User: What is the target, and where does this 80-residue minibinder sit on it?

Target sequence: MGNNKPTTKIIAGVYKGKVLELPSLDVTRSSKSALKESVFNVLQFDIIDKIFIESFAGSGSIGLEAISRGAKRSYFIELDKNSYSILVRNCKSIDIEKCQTIQGNAFVQTPLILDFMRNSKDEIILYVDPPFDYREGMDDIYEKSFHMIENIEADNIFMIIIEHVSKLEVPQTLGKFSLDKTRKFGKSSLSYFTYTK

Starting binder: MLKEFAKRLSEAIDGVSLEDLIEELEKLAESSDEKEAKLIKVAIKIIKKYKIENPEDAIFAFLLFAQLIDNGYDFESFLQ

Structure prediction before any mutation:
Amino acid sequence: MGNNKPTTKIIAGVYKGKVLELPSLDVTRSSKSALKESVFNVLQFDIIDKIFIESFAGSGSIGLEAISRGAKRSYFIELDKNSYSILVRNCKSIDIEKCQTIQGNAFVQTPLILDFMRNSKDEIILYVDPPFDYREGMDDIYEKSFHMIENIEADNIFMIIIEHVSKLEVPQTLGKFSLDKTRKFGKSSLSYFTYTK
Amino acid sequence: MLKEFAKRLSEAIDGVSLEDLIEELEKLAESSDEKEAKLIKVAIKIIKKYKIENPEDAIFAFLLFAQLIDNGYDFESFLQ
Repeated sequence: MGNNKPTTKIIAGVYKGKVLELPSLDVTRSSKSALKESVFNVLQFDIIDKIFIESFAGSGSIGLEAISRGAKRSYFIELDKNSYSILVRNCKSIDIEKCQTIQGNAFVQTPLILDFMRNSKDEIILYVDPPFDYREGMDDIYEKSFHMIENIEADNIFMIIIEHVSKLEVPQTLGKFSLDKTRKFGKSSLSYFTYTK
Repeated sequence: MLKEFAKRLSEAIDGVSLEDLIEELEKLAESSDEKEAKLIKVAIKIIKKYKIENPEDAIFAFLLFAQLIDNGYDFESFLQ
């Protein structure tokens, strides 16, 4: 055991208990498991046969959990080369046929996916967890994320889920979408958006 | 086909500016069969529609586009 790599596990579904690599110890937080469990407690059976898009995929833990629980396919966008390599390995170990990984800028690639799928019969769950880096401008990344969501013109999005720092006040509306609820998990929170009305 | 094109372009062009990428795509379309040329034109439209300023992002977008076509999604909306 000369190399202690951080890991997490699939919580439920057909791949329950499968182990996933994480990029580094500074991205491994114990609250992530409770947060992941909460996402899928909210989604329940609504995840089944939907497209899941993880815009800032990291290890792919959320999108791979979605696959385990019945998502039709998960799309994973990750910019960082090292994190992307880990993501690809995790996807191969779980269910490569249901995974589509894209190394790239989430603010470029996410709108492409959504626009391309807008006339599809598939319903989409969009998960947005912008990276937290206290050495970078934090407000800029959330503003870019909100701007991206505001400009979504597609009509086949079932739900948008934003993982964010708890002190952030999320807008009540983002373009076509309205805030349905927020759930707090210490320093991290989940905010759920659906089409207005 | 588009995925193969993106791989060839990535391997052949190092340090490419976005302007150079578009120019190379236009040249490739002129020397390609009708089906491949059509796909290249869609790729150029994607770059312009989404105002992709980074050539690396453009290459990744081509790869994504190929994956979406392989999964059965229709690209005809980008030809309008």

Model: The target is RsmD, a 16S rRNA methyltransferase from Campylobacterota. Its site combines strand residues, including R73, Y75 and Q100 to Q103, with a helical stretch from V108 to M117 and nearby loops. The binder faces it with helices 3, 4 and 5. All structures and binding outcomes here are computer predictions, not measurements. Each trial changes the binder and is compared with the working design, the best so far.

User: How would you describe the impact of N71D on binding?

Model: Strongly positive, the prediction says. In helix 4, the asparagine rests against the target's R73 and hydrogen bonds to its Y75. Aspartate keeps that bond, forms a salt bridge with R73 and adds a hydrogen bond to Q100. Fuller engagement of this patch plausibly explains the gain, although binder D57 loosens its hold elsewhere. N71D enters the working design.

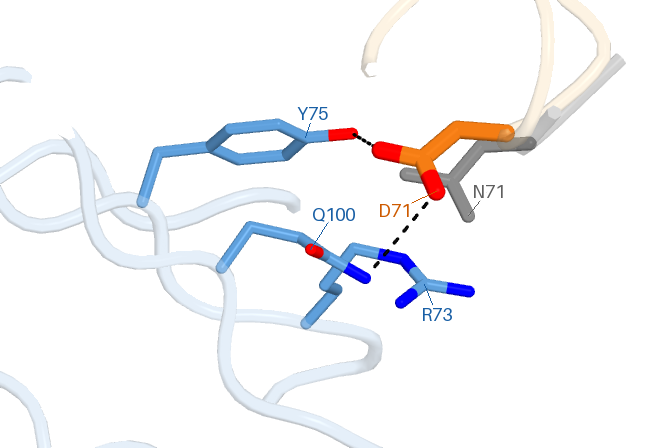
N71D beside target R73, Y75 and Q100, with the old side chain gray, the new one orange and target residues blue. These views use one predicted model apiece and draw its polar contacts as dashes; the text goes by what most predictions agree on, which may be fewer bonds.

User: Is the variant with D57H, L64A and Y73W a stronger binder than the working design, or a weaker one?

Model: A far weaker one, by prediction, with no reliable placement on the target. Binder L64, in helix 4, normally nestles among the target's I102, Q109, L112 and I113. Alanine would leave much of that space empty, but the other changes could also contribute.

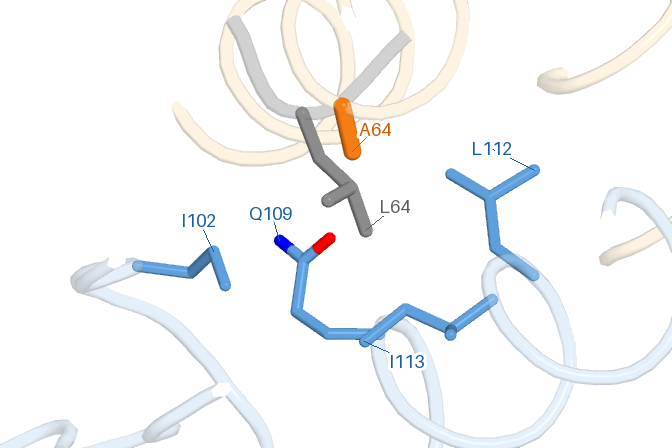
L64A, overlaid on the earlier pose, with target I102, Q109, L112 and I113.

User: What does Q67I do to the strength of the complex?

Model: Nothing notable is predicted. Isoleucine gives up this helix 4 glutamine's hydrogen bond to target Q100 but still leans against it, suggesting the bond adds little. The working design keeps Q67.

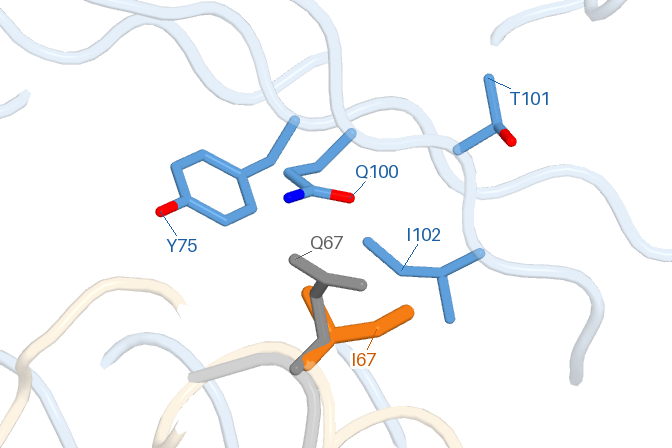
Q67I near target Q100, T101 and I102.

User: Do P55V, F60A and A61S compromise recognition of the target?

Model: No, recognition is predicted to improve. All three are in helix 4, with position 55 making no lasting target contact. Alanine 60 largely surrenders the ring's packing on target Q103 and G104, while serine 61 hydrogen bonds to target Q109, and binder D57 regains a backbone hydrogen bond to it. Anchoring Q109 may help, though no change is tested alone. All three carry forward.

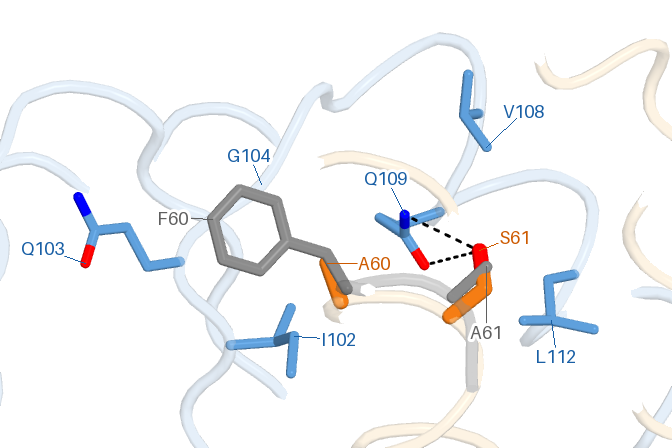
F60A and A61S with target Q103, G104 and Q109.

User: Do K3R and Q67M do anything to binding at all?

Model: Not really, the pair is predicted to be neutral. Position 3, in helix 1, stays clear of the target. Methionine 67 keeps the contact with target Q100 and reaches I102, to no evident benefit. Neither is kept.

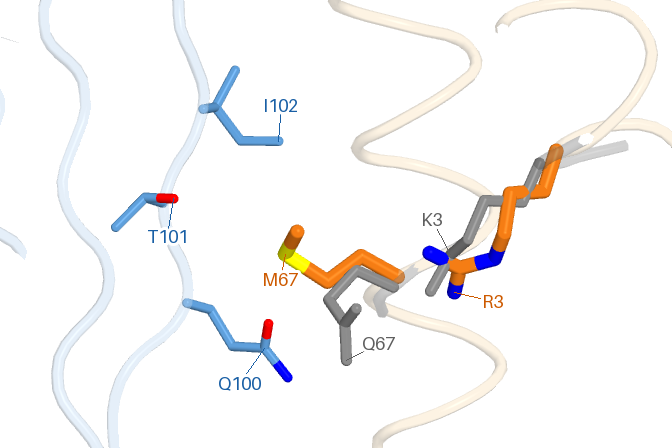
Q67M and K3R, with target Q100, T101 and I102.

User: What impact do L64E, I69L and F78D have?

Model: A very negative one, most likely, and the model cannot settle on a pose. Binder I69 only grazes target F116, but L64 occupies a largely hydrophobic pocket, and F78, in helix 5, lies against target L112, D115 and F116. Burying carboxylates there is probably costly, especially beside the acidic D115.

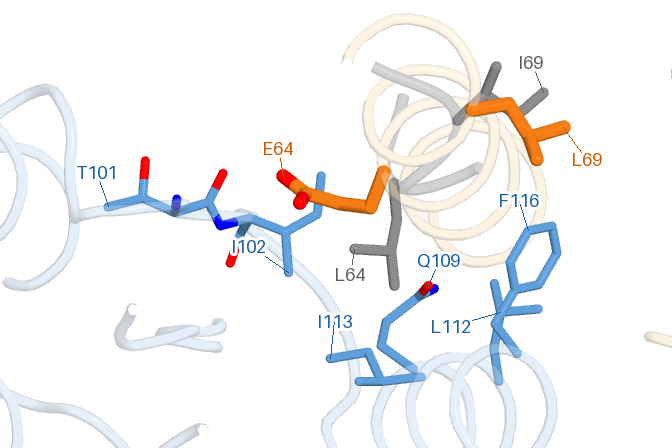
L64E and I69L, overlaid on the earlier pose, with target I102, L112, I113 and F116.

User: With D57A, L68A and D74E, is the binder stronger or weaker?

Model: Much weaker, as modelled, and its pose shifts. Position 57 loses its backbone hydrogen bond to target Q109, and loop position 74 loses a faint touch on F116. In helix 4, L68 spans the target's Y75 and F116, whereas alanine reaches only F116. Shortening that hydrophobic bridge may let the binder slip.

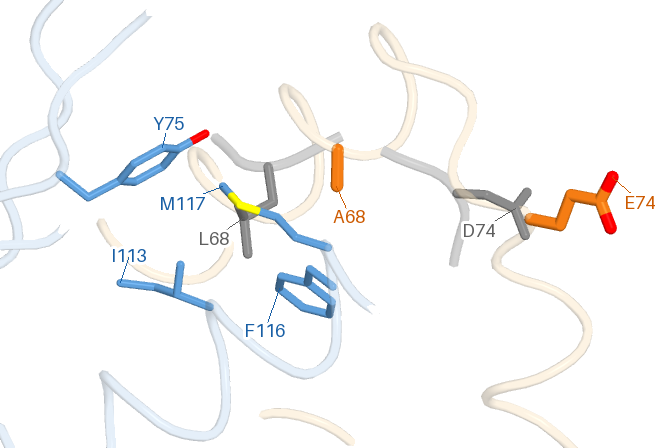
L68A and D74E with target Y75 and F116.

User: What does L63F do to the complex's strength?

Model: Nothing notable, by prediction. This helix 4 leucine just brushes target I102, and phenylalanine finds no stable contact, so the extra bulk apparently goes unused. L63 stays.

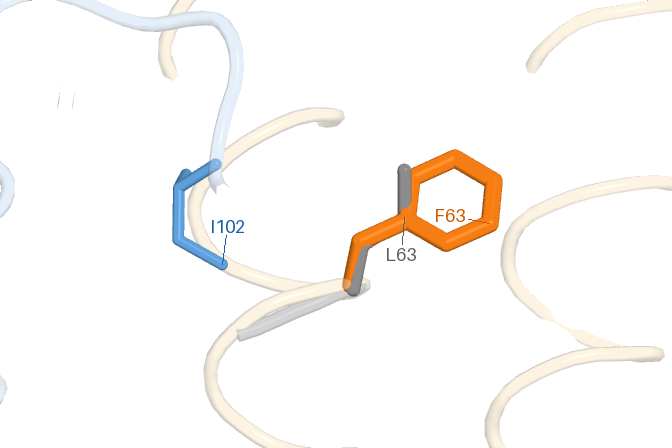
L63F near target I102.

User: Is recognition compromised by I40T, A60N and L64S?

Model: Yes, it is predicted to suffer. Position 40, in helix 3, is off the interface. Asparagine 60 gains a hydrogen bond to the backbone of target Q103. Serine 64 gains one to Q109 but lets go of L112 and I113, and binder D57 loses its bond to Q109. The new polar contacts seem not to repay those losses.

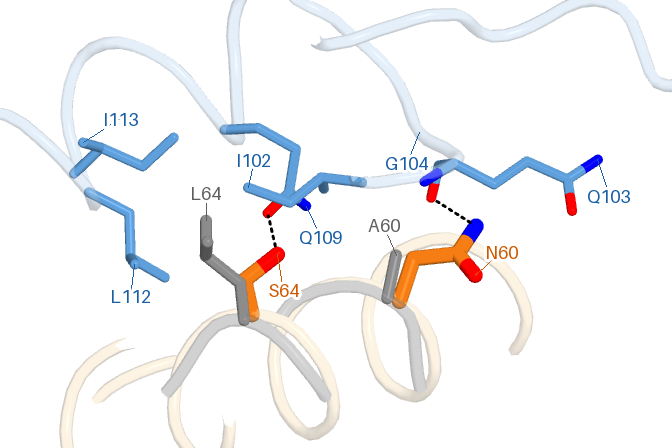
L64S and A60N with target Q103, Q109, L112 and I113.

User: Do S61A, L64K and Q67K affect binding at all?

Model: Yes, they are predicted to weaken it greatly, leaving no trustworthy pose. Alanine 61 cannot make serine's hydrogen bond to target Q109, lysine 67 adds charge beside Q100, and lysine 64 brings charge to the hydrophobic pocket. The last is a likely culprit, though it is not isolated.

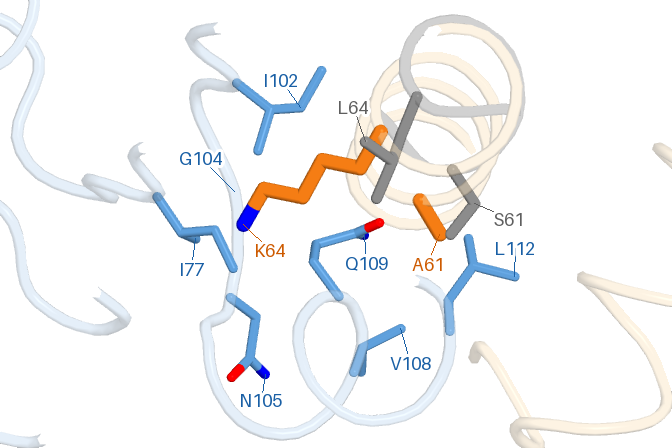
L64K and S61A, overlaid on the earlier pose, with target I102, Q109 and L112.

User: How would you describe the impact of I52F, L63M and L64I?

Model: Negative, most likely. Loop position 52 still meets target V108, methionine 63 makes no lasting contact, and isoleucine 64 keeps leucine's partners. However, binder I46 comes off target L112, and binder Y50 off P111. Altered side-chain shapes may disturb the seating of helix 3, even with hydrophobic character preserved.

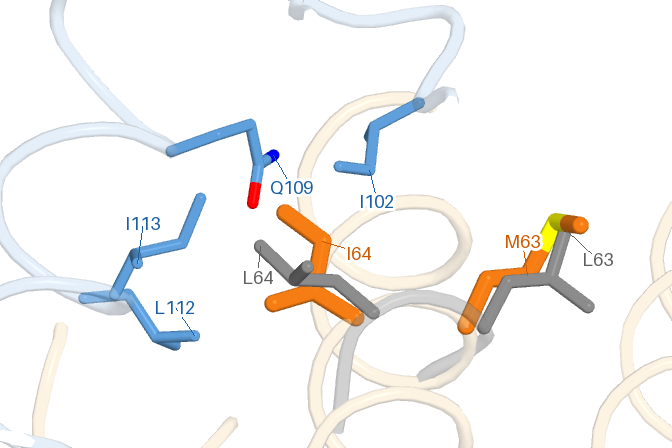
L64I and L63M with target I102, Q109, L112 and I113.

User: Which better describes the variant with Y50F and Y73E, stronger or weaker?

Model: Weaker, according to the prediction. In helix 3, phenylalanine 50 still packs on target P111 and L112 but lacks the hydroxyl that bonds to D115. Loop residue Y73 covers target F116, M117 and S120 and hydrogen bonds to D122, whereas glutamate retains only F116. Binder D71 also loses its hydrogen bonds. Either tyrosine could account for the decline.

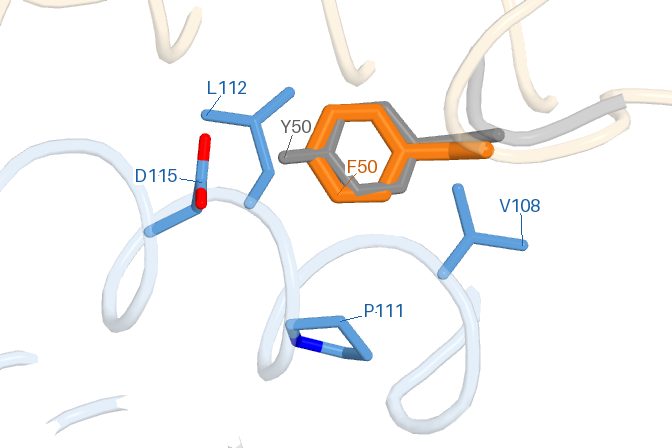
Y50F with target P111, L112 and D115.

User: What does D71L do to the strength of the complex?

Model: Nothing notable is predicted. Leucine forfeits the salt bridge and hydrogen bonds, yet packs against the target's R73, Y75 and Q100. Nonpolar contact apparently substitutes for the polar network, so charge is not essential here. The working design keeps D71.

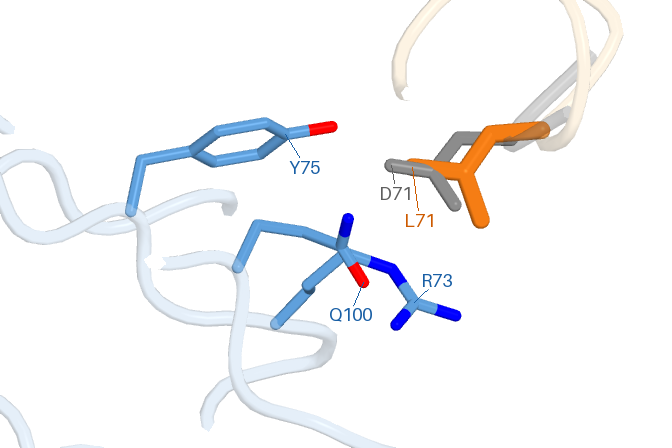
D71L with target R73, Y75 and Q100.

User: Do Y50V and F75K compromise recognition?

Model: Yes, the model expects poorer recognition. Valine 50 scarcely reaches the target, losing the hydrogen bond to D115, and binder K49's salt bridge to D115 goes too. In helix 5, lysine 75 still touches target F116, but without an aromatic ring. Both changes could contribute.

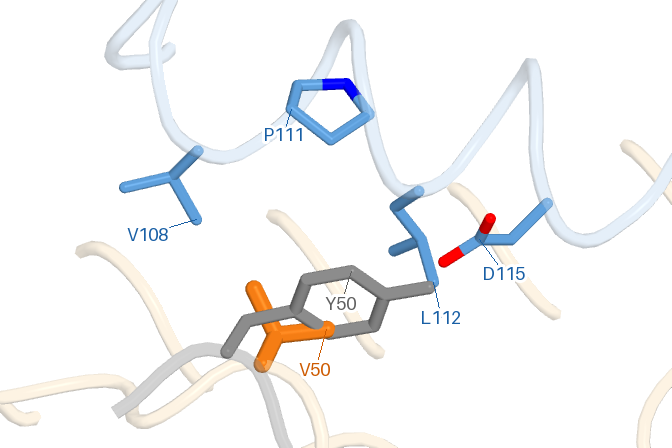
Y50V with target P111, L112 and D115.

User: Do K49V, L64M and L68V do anything to binding?

Model: Yes, they are predicted to weaken it. Valine 49, in helix 3, cannot form the salt bridge to target D115. Methionine 64 reaches target I77 and F116 but leaves L112, while valine 68 falls short of the target's Y75. Binder Y73 and F75 also come off F116. The blame cannot be divided.

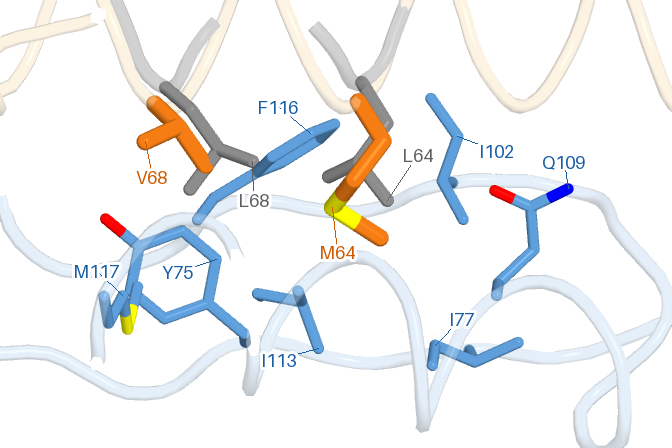
L64M and L68V with target Y75, I77 and F116.

User: What is the impact of L64F and F78H?

Model: Strongly negative, most likely. Phenylalanine 64 keeps leucine's partners and adds the target's Y75 and I77. Histidine 78 trades packing on target L112, D115 and F116 for hydrogen bonds to N119 and the D115 backbone. Lost hydrophobic cover at 78 or crowding at 64 could explain the drop.

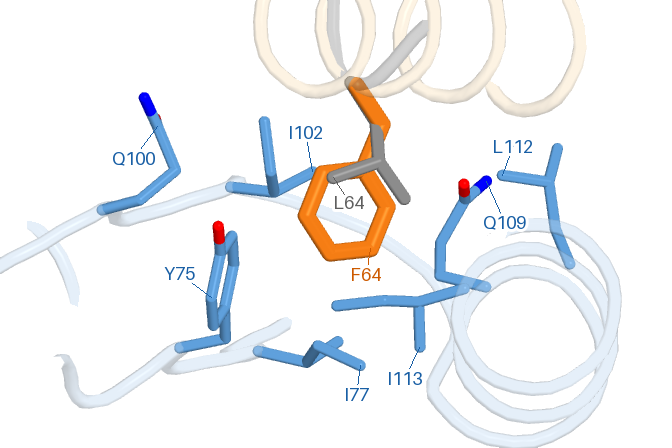
L64F with target Y75, I77, I102 and L112.

User: Do I44L and F75Y give a stronger binder or a weaker one?

Model: A stronger one, by prediction. Position 44, in helix 3, has no lasting target contact with either side chain. Tyrosine 75 rests on target F116 as phenylalanine does, while binder Y73 moves off it. These contacts do not explain the gain. Both changes are kept.

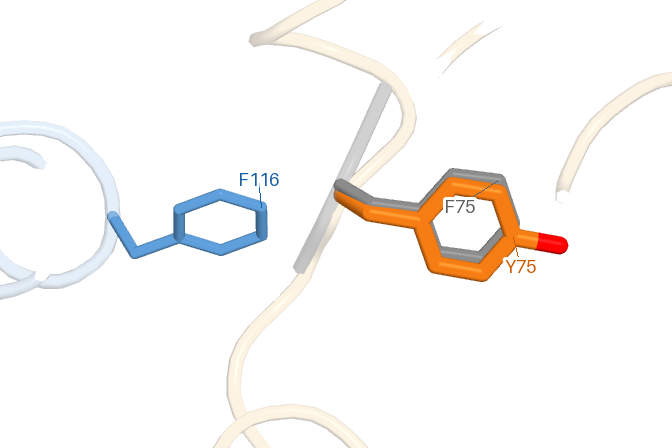
F75Y against target F116.

User: Which design comes out best overall?

Model: The one combining I44L, P55V, F60A, A61S, N71D and F75Y. It is predicted to bind far better than the start, with a confidently modelled interface.

Final binder: MLKEFAKRLSEAIDGVSLEDLIEELEKLAESSDEKEAKLIKVALKIIKKYKIENVEDAIASFLLFAQLIDDGYDYESFLQ

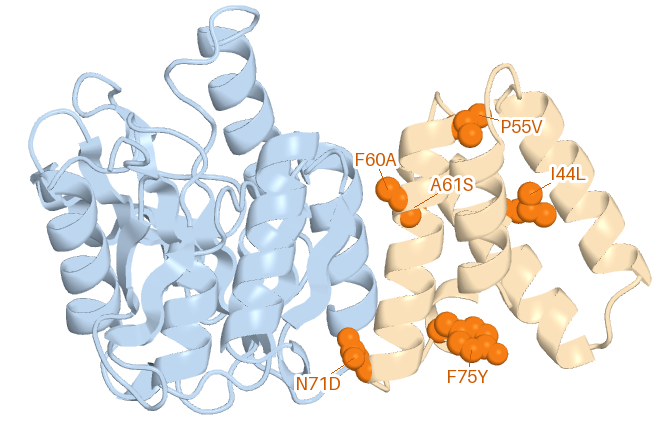
The final complex, with the target pale blue, the binder pale orange and side chains that differ from the start as orange spheres.

User: What does this target want from a binder?

Model: The predictions favor a closely fitted hydrophobic center. That means leucine at binder position 64 against target I102, L112 and I113, leucine at 68 spanning the target's Y75 and F116, and aromatics at 65, 75 and 78 around F116. Every variant replacing L64 fares worse, though each carries other changes too.

Around that center, they favor binder K49 and Y50 facing target D115, S61 bonding to target Q109, and binder Y73 reaching target D122. Position 71 does well with aspartate or leucine against the target's R73, Y75 and Q100. Positions 63 and 67 tolerate the hydrophobic swaps tried, and 60 does not need a ring.

They argue against charged or undersized side chains in the center, and against trading its hydrophobic packing for extra hydrogen bonds.